# A minibinder against a bifunctional enoyl-CoA hydratase/phosphate acetyltransferase

The target, from Nitrososphaerota and possibly a single domain of the enzyme: MKFEEFMIGQVFKSRICIDKDDFNKYLSFARTKNILHENPELALKEGIKSNTLLPGRAIIARAEGEMTRLDIFSNSIMLLYGMDGDPVWNNRHTRFIDEVYAGEELEVEYTISDKKGEENSEKYGILSIDFKINRLRDNKVVIISRRNLYRIKK

The starting binder, 78 residues long: MSEEVKKMVEELGGAYEELKAKLRSGELTLKEVMAEMDDAIEPYLRALGYRVSDKKYEKYWDALVAYFDAEFEEVAKE

Co-folded model of the target and the binder:
């Protein structure tokens, strides 16, 4: 789909399950080391139910990857876009509402929250896409990531 | 806090009071009320004419979220 064909308020969905094998591949690729993943007793002391606690960034990365596999994006040229240059220590566009463990079934809802042309680019427009991630076991919202910005070829 | 943000906080007061009551009753957790307050802030800023892609939207969003997060954190200590 080309930039002009997307509509503000348009909604689409994906299913996600990051199992233990997927989680281990993520840790290996990202070179993540966290003693909580290695020590179930320490995790329990910190109020974390299991050493299979998924990093929120891993869940968001999978949500973005599953988005690119949807038919609506199958012919889209899509690039990440940053709007601000200021580093912010807190991400006020993302909420980690509850813990997610390996093997839990999730559903991601993607919403096009804004759409803006770039005046200095005839090749691309900008989409803002919000991710809302629900845990299917109890229908609880576990992660919200707002204002994910992409350049989409016109 | 700018005078503009103070006015926005006042206008969002109804949503805040509803969520504060749910936090006090235990109906919602701290993280849940913070997330639901975001759902009130977003359409409020849109109604003022700010688009999500605007730099001013980002500025007001950041200020409002920081303000209400701090307020909910204080309520949670009660």

The site combined target loops carrying Arg92, His93, Ile97 and Arg147 with strands carrying Arg95, Asp114, Lys116, Lys140 and Arg146. The binder met it with helix 2, helix 3 and the loop between them. All replacements were in the binder, and every residue numbered above 78 belongs to the target.

All structures and outcomes here were computed, not measured. Each variant was built on and compared with the reference, the best design up to that point, beginning with the starting binder.

## The charged contacts

The first variant combined R51M, E58Q and V65L. Arg51 had formed a salt bridge with target Asp114, Glu58 had bonded to His93 and Arg147, and Val65 had rested against Arg92. Carrying these replacements, the binder was predicted to attach less firmly. No reliable binding mode emerged. Removing two salt bridges was a plausible cause, though the three effects could not be separated.

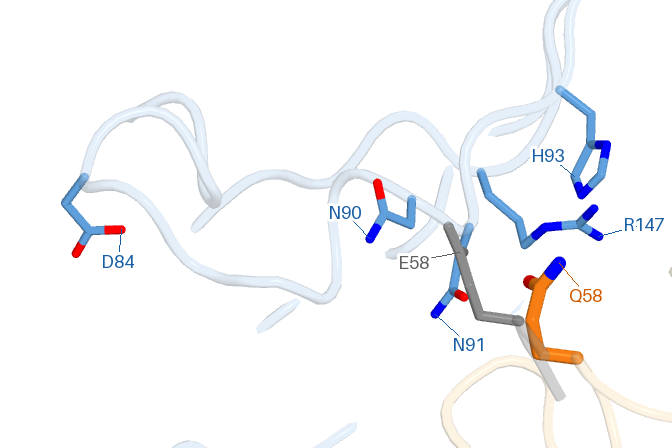
E58Q near target Asp84, His93 and Arg147, with the old side chain gray, the new one orange and target residues blue. In every panel, a dashed line is a polar contact in that particular model; only those that persist from model to model count as bonds in the text.

Next came A35R, E42H and A66G. Ala35 had sat against target Ile97, Glu42 had grazed Arg146, and Ala66 had touched Arg92. With these, predicted engagement was severely impaired, and the binder's placement became uncertain. Arginine may have been too bulky beside Ile97, and glycine may have loosened helix 3.

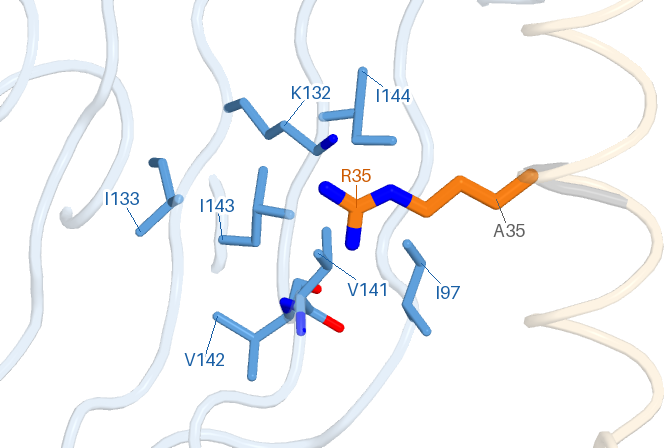
A35R near target Ile97, Lys132 and Ile144, laid onto the reference pose.

E32K reversed a charge that had paired with target Lys140, while D54S altered a loop residue with no lasting target contact. This variant was computed to bind far more weakly than the reference and found no dependable position. Setting one lysine opposite another probably turned attraction into repulsion, although D54S could also have disturbed the loop.

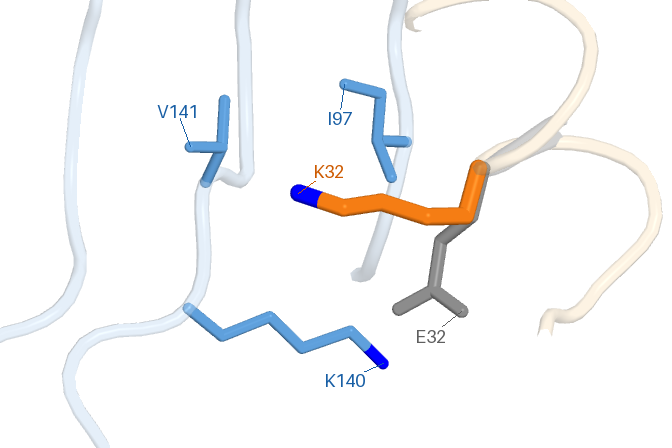
E32K near target Ile97, Lys140 and Val141, laid onto the reference pose.

D38N and R51I replaced the salt-bridge partners of target Arg95 and Asp114, respectively. The prediction was that they left the binder holding much less tightly. Its orientation was unresolved, perhaps because two separate charge pairs had gone at once.

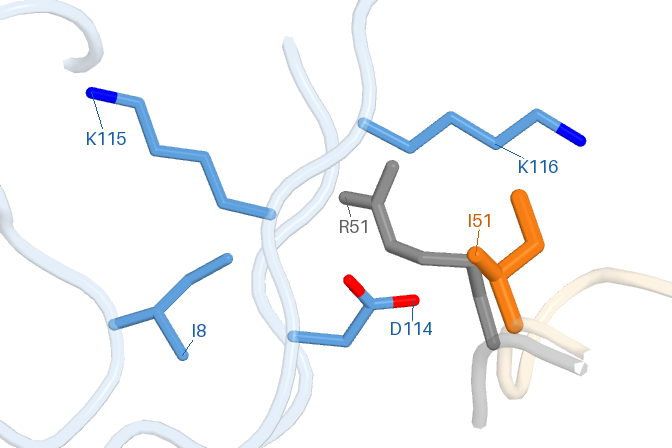
R51I near target Asp114, Lys115 and Lys116, laid onto the reference pose.

## Helix 1, the connecting loop and the flanking helices

K6R changed a helix 1 lysine that had made no sustained contact with the target. In terms of predicted binding, it was neither a gain nor a loss. The arginine kept the same charge and likewise stayed clear of the target. It was not retained.

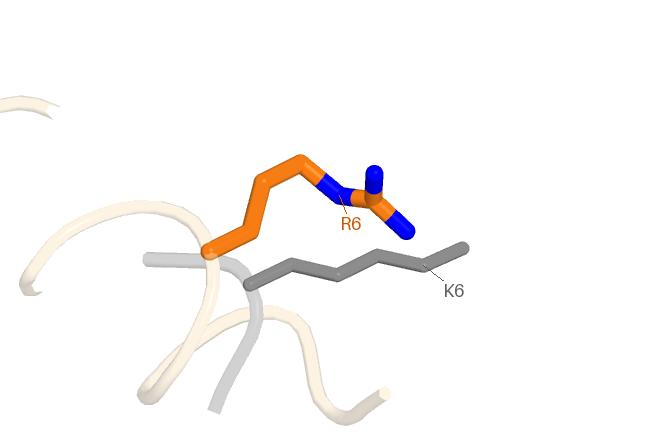
K6R, with no target residue close enough to be drawn.

K6R was then paired with V52P. Val52, in the loop, had lain against target Asp114 and Arg147, with a backbone hydrogen bond to the latter. Carrying both, the binder was predicted to attach more firmly, and it became the reference. Pro52 kept that bond and nestled against Ser113 and Asp114, while binder Glu58 no longer sat close to the like-charged Asp84. Since K6R alone had been neutral, proline was the likely contributor, perhaps by stiffening the loop in a suitable shape.

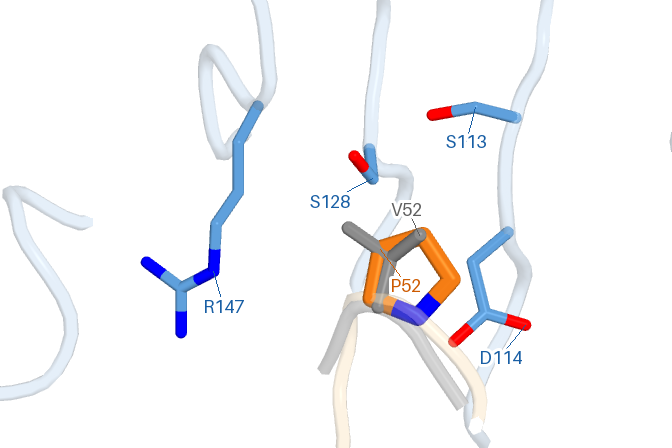
V52P with target Ser113, Asp114, Ser128 and Arg147.

E42W and D62P altered a glutamate that had brushed target Arg146 and an aspartate that had leaned on Arg92. Modelled engagement was greatly impaired, with no convincing arrangement of the complex. Proline lacks the backbone NH that a helix needs and may have distorted helix 3, though the bulky tryptophan could have shared the blame.

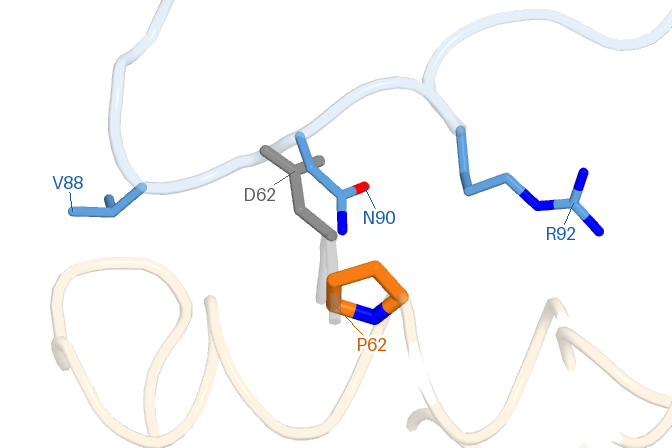
D62P near target Val88, Asn90 and Arg92.

Another variant carried R51H and K55I. Arg51 had paired with target Asp114 and bonded to the Lys115 backbone, whereas Lys55 had only skimmed Asp84. This binder was predicted to bind far more weakly and could not be placed with confidence. Histidine, shorter and mostly uncharged, was probably a poor substitute opposite Asp114, and K55I removed another positive charge near a target acid.

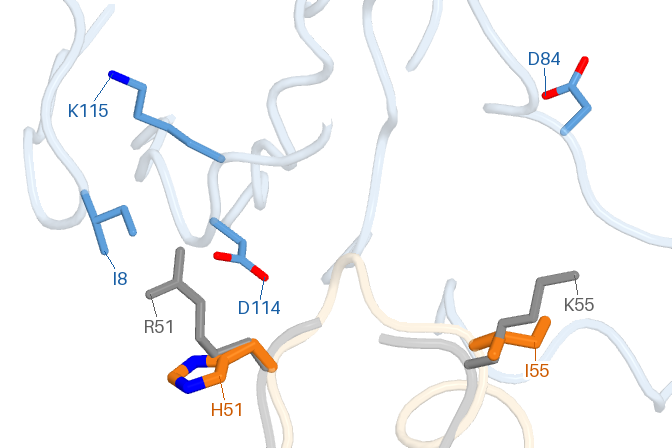
R51H and K55I near target Asp84, Asp114 and Lys115.

D69N replaced a helix 3 aspartate that had formed a salt bridge with target Arg95. By the prediction, it left the binder holding much less tightly. Asn69 still hydrogen-bonded to Arg95, but binder Asp62 lost its contact with Arg92. Because the two side chains are nearly the same shape, this single replacement suggested that the negative charge itself mattered.

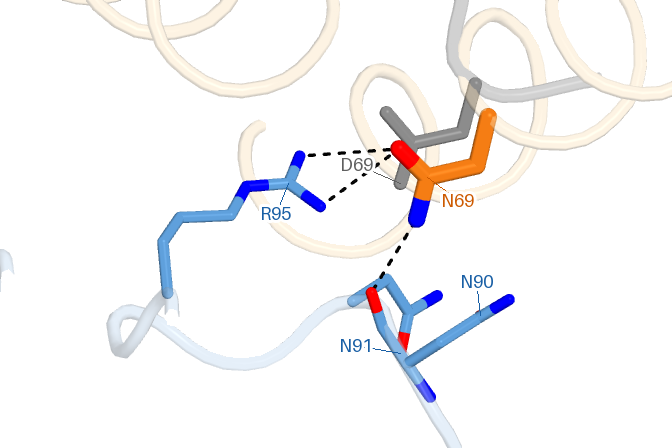
D69N with target Asn90, Asn91 and Arg95.

A35S, D39N and R51K came together. The old residues had touched target Ile97, paired with Arg146 and paired with Asp114, respectively. In terms of computed binding, this was a large step backward, and no trustworthy pose remained. Each change was mild, yet together they put a hydroxyl beside a hydrophobic residue, removed a charge and shortened a basic side chain. Any of these might have been responsible.

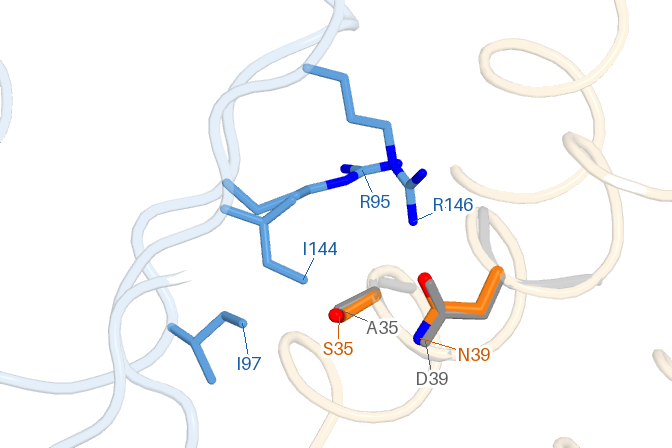
A35S and D39N near target Arg95, Ile97, Ile144 and Arg146, laid onto the reference pose.

V65P and D69P replaced the helix 3 residues that had met target Arg92 and Arg95. Carrying them, the binder was expected to attach far less firmly. The complex had no well-defined geometry. Two prolines a turn apart probably disrupted the helix, and the charge at position 69 was lost again.

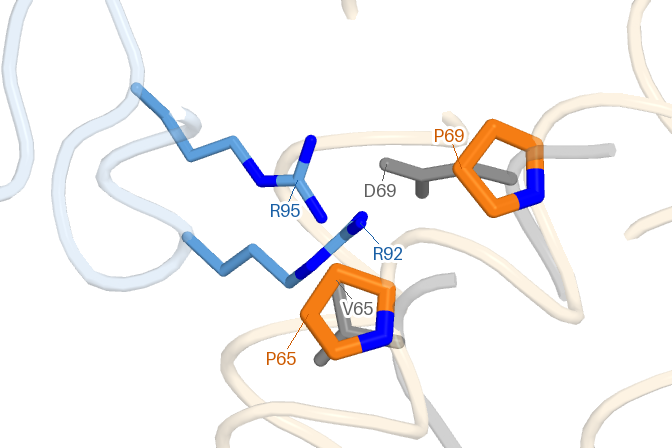
V65P and D69P near target Arg92 and Arg95, laid onto the reference pose.

## The target's strand surface and the basic patch

S53L replaced a loop serine that had touched target Lys116 and hydrogen-bonded to Asp114 through both side chain and backbone. With leucine, predicted engagement was enhanced, and this variant became the reference. Leu53 kept the backbone bond and spread across Asp114, Lys115, Lys116, Ile126, Ser128 and Leu149. Covering the nonpolar surface of Ile126, Leu149 and the lysine stems apparently outweighed the lost hydroxyl bond.

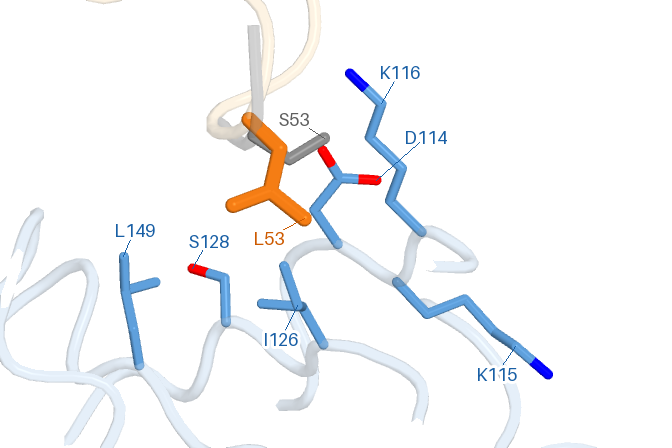
S53L with target Asp114, Lys115, Lys116, Ile126, Ser128 and Leu149.

V65P returned, now with A66K. Val65 had rested on target Arg92, which Ala66 by then only grazed. This binder was computed to bind more weakly than the reference. Pro65 made just a glancing contact with Arg95, and Lys66 found no steady partner. Lost packing, a strained helix or added positive charge near the target's arginines could each have contributed.

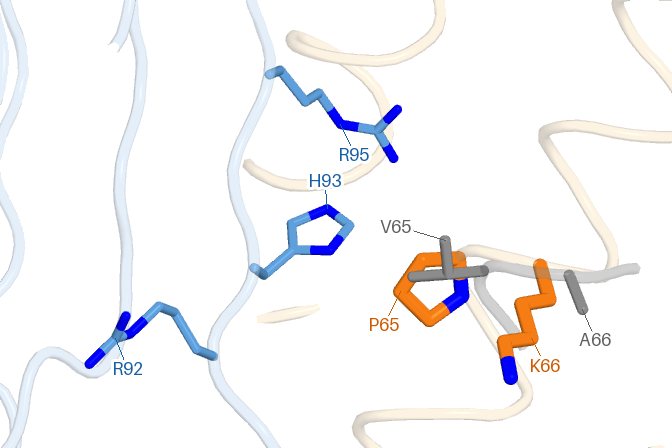
V65P and A66K near target Arg92, His93 and Arg95.

L53R replaced the leucine that had covered target Ile126 and Leu149. It was predicted to leave the binder holding much less tightly, with no reliable docking position. A charged group probably suited this nonpolar patch poorly, especially beside Lys116 and Arg147.

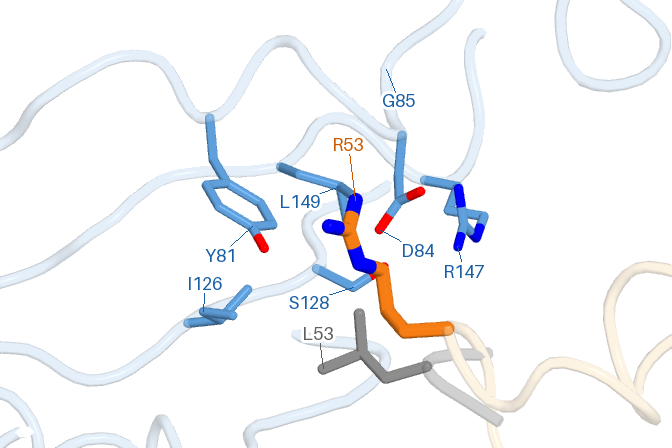
L53R near target Ile126, Ser128, Arg147 and Leu149, laid onto the reference pose.

K31R and D38E lengthened two helix 2 residues, which had touched target Ile97 and paired with Arg95, respectively. In terms of predicted binding, this was a step backward. Arg31 stayed on Ile97 and bonded to the Phe96 backbone, and Glu38 bridged both Arg95 and Arg146. Binder Asp39 gained a salt bridge with Lys132, while Asp62 lost touch with Arg92. These mostly favorable contacts did not explain the decline.

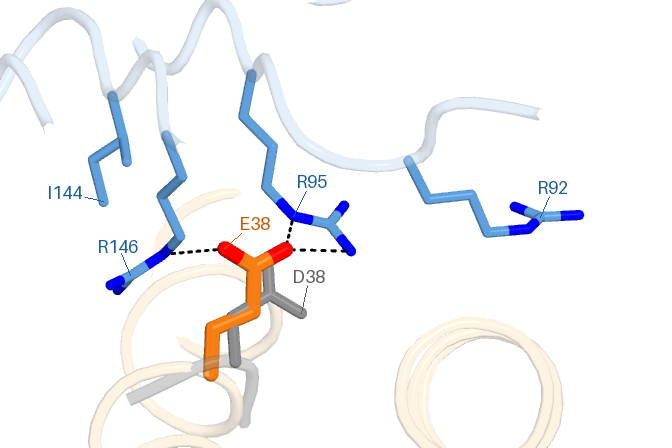
D38E with target Arg92, Arg95, Ile144 and Arg146.

K31R was next combined with L53Q, changing the residues that had lain on target Ile97 and on the Ile126 and Leu149 patch. Carrying both, the binder was predicted to attach far less firmly. Arg31 bonded to the Ile97 backbone and paired with Glu99, and binder Asp38 reached Arg146. Gln53 hydrogen-bonded to Asp114 but no longer covered Ile126, Ser128 or Leu149. That lost packing was the likelier cause, consistent with serine and arginine also faring worse than leucine here.

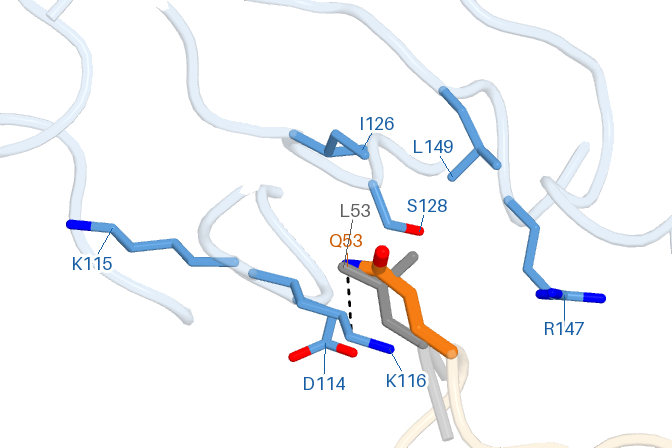
L53Q with target Asp114, Lys116, Ile126 and Leu149.

## The target's loops and the edges of the interface

V5I, K31R and M34Q formed another variant. Val5 had been away from the interface, Lys31 had touched target Ile97, and Met34 had brushed Arg95. Modelled engagement was essentially preserved, so the reference stayed. Ile5 and Gln34 were as uninvolved as their predecessors. Arg31 again paired with Glu99, but this probably exposed salt bridge brought no evident net benefit.

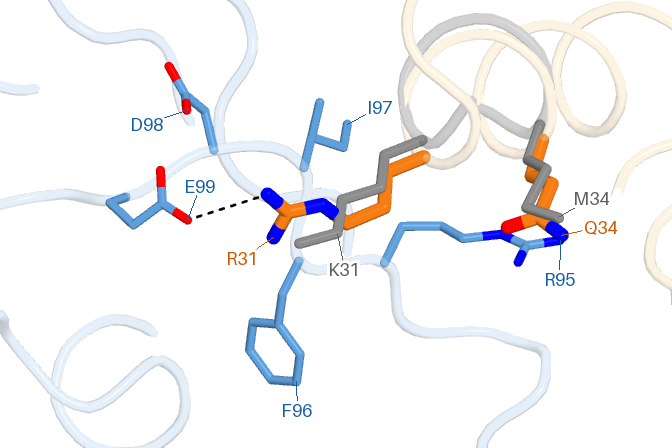
K31R and M34Q near target Arg95, Ile97 and Glu99.

W61T replaced a helix 3 tryptophan that had packed against target His93 and Arg146 and hydrogen-bonded to His93 and the Arg92 backbone. This binder was computed to bind more weakly. Thr61 scarcely reached Arg92, and binder Glu58 lost its bond to His93. New packing by Asp38 on Arg95 and Pro52 on Arg147 apparently could not make up for the missing ring.

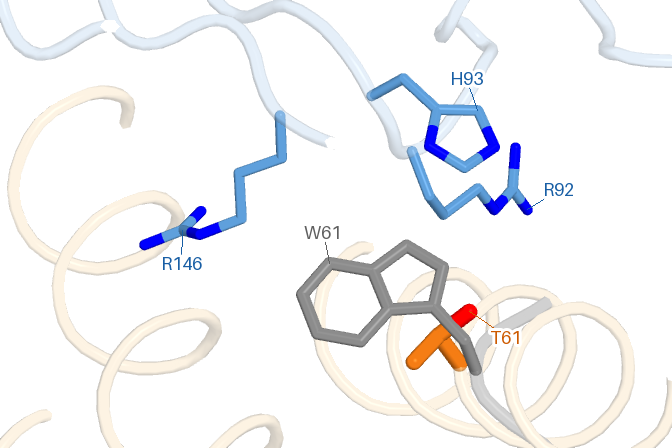
W61T with target Arg92, His93 and Arg146.

K31R was also tried with P43K and K77R. Lys31 had touched target Ile97, while Pro43 and Lys77 had no persistent contacts. Together they were predicted to leave the binder holding more tightly, and all three were kept. Arg31 packed on Ile97, bonded to its backbone and paired with Glu99. Lys43 and Arg77 stayed off the target, but binder Asp38 and Glu42 gained salt bridges with Arg146, although Glu42 also approached the like-charged Asp130. Removing a proline may have let helix 2 settle better. No replacement was isolated, however, and earlier variants with K31R had shown no gain.

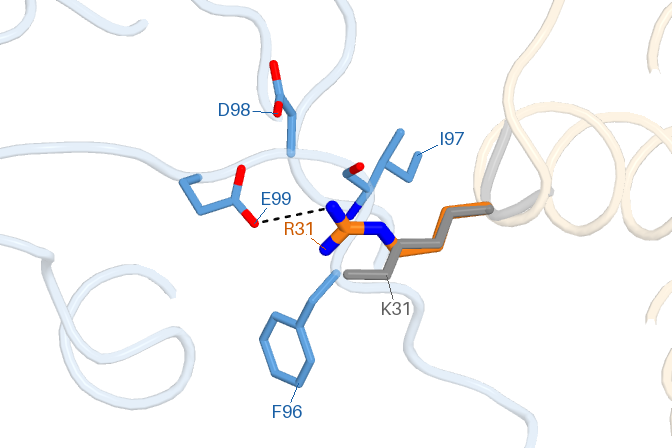
K31R with target Phe96, Ile97, Asp98 and Glu99.

## What the target wants from a binder

That variant was the best overall, carrying K6R, K31R, P43K, V52P, S53L and K77R. It had a confidently modelled interface and was predicted to bind far better than the starting design.

Its sequence: MSEEVRKMVEELGGAYEELKAKLRSGELTLREVMAEMDDAIEKYLRALGYRPLDKKYEKYWDALVAYFDAEFEEVARE

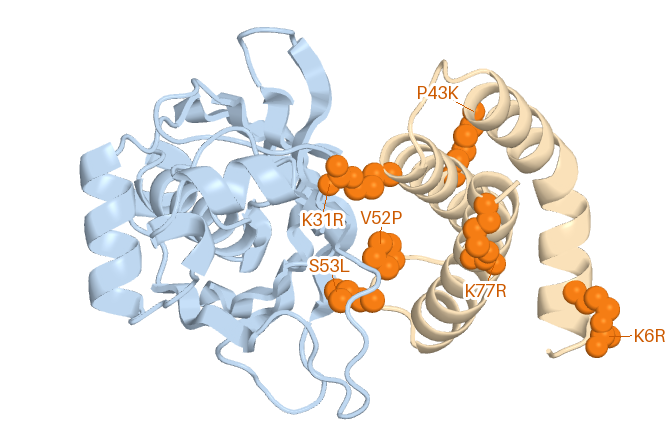
The final complex, with the target pale blue, the binder pale orange and side chains that differ from the start as orange spheres.

The predictions favored acidic binder residues facing the target's basic ones. The clearest case was Asp69 opposite Arg95, where even asparagine fell far short. Asp38, Asp39 and Glu42 gathered around Arg146, Glu32 met Lys140, and Glu58 met Arg147, though these were changed only in combinations.

In the binder's loop, the predictions favored proline at 52 and hydrophobic leucine at 53, covering target Ile126 and Leu149. Arg51 opposite Asp114 also appeared worth keeping, as every variant that replaced it fared worse, always alongside other changes. On the helices, they favored the large ring of Trp61 against His93 and, more tentatively, a small Ala35 beside Ile97 and Arg31 reaching Glu99.

The predictions disfavored neutralizing or reversing the interface charges, placing polar or charged side chains at 53, shrinking Trp61, and putting proline within the contacting helices.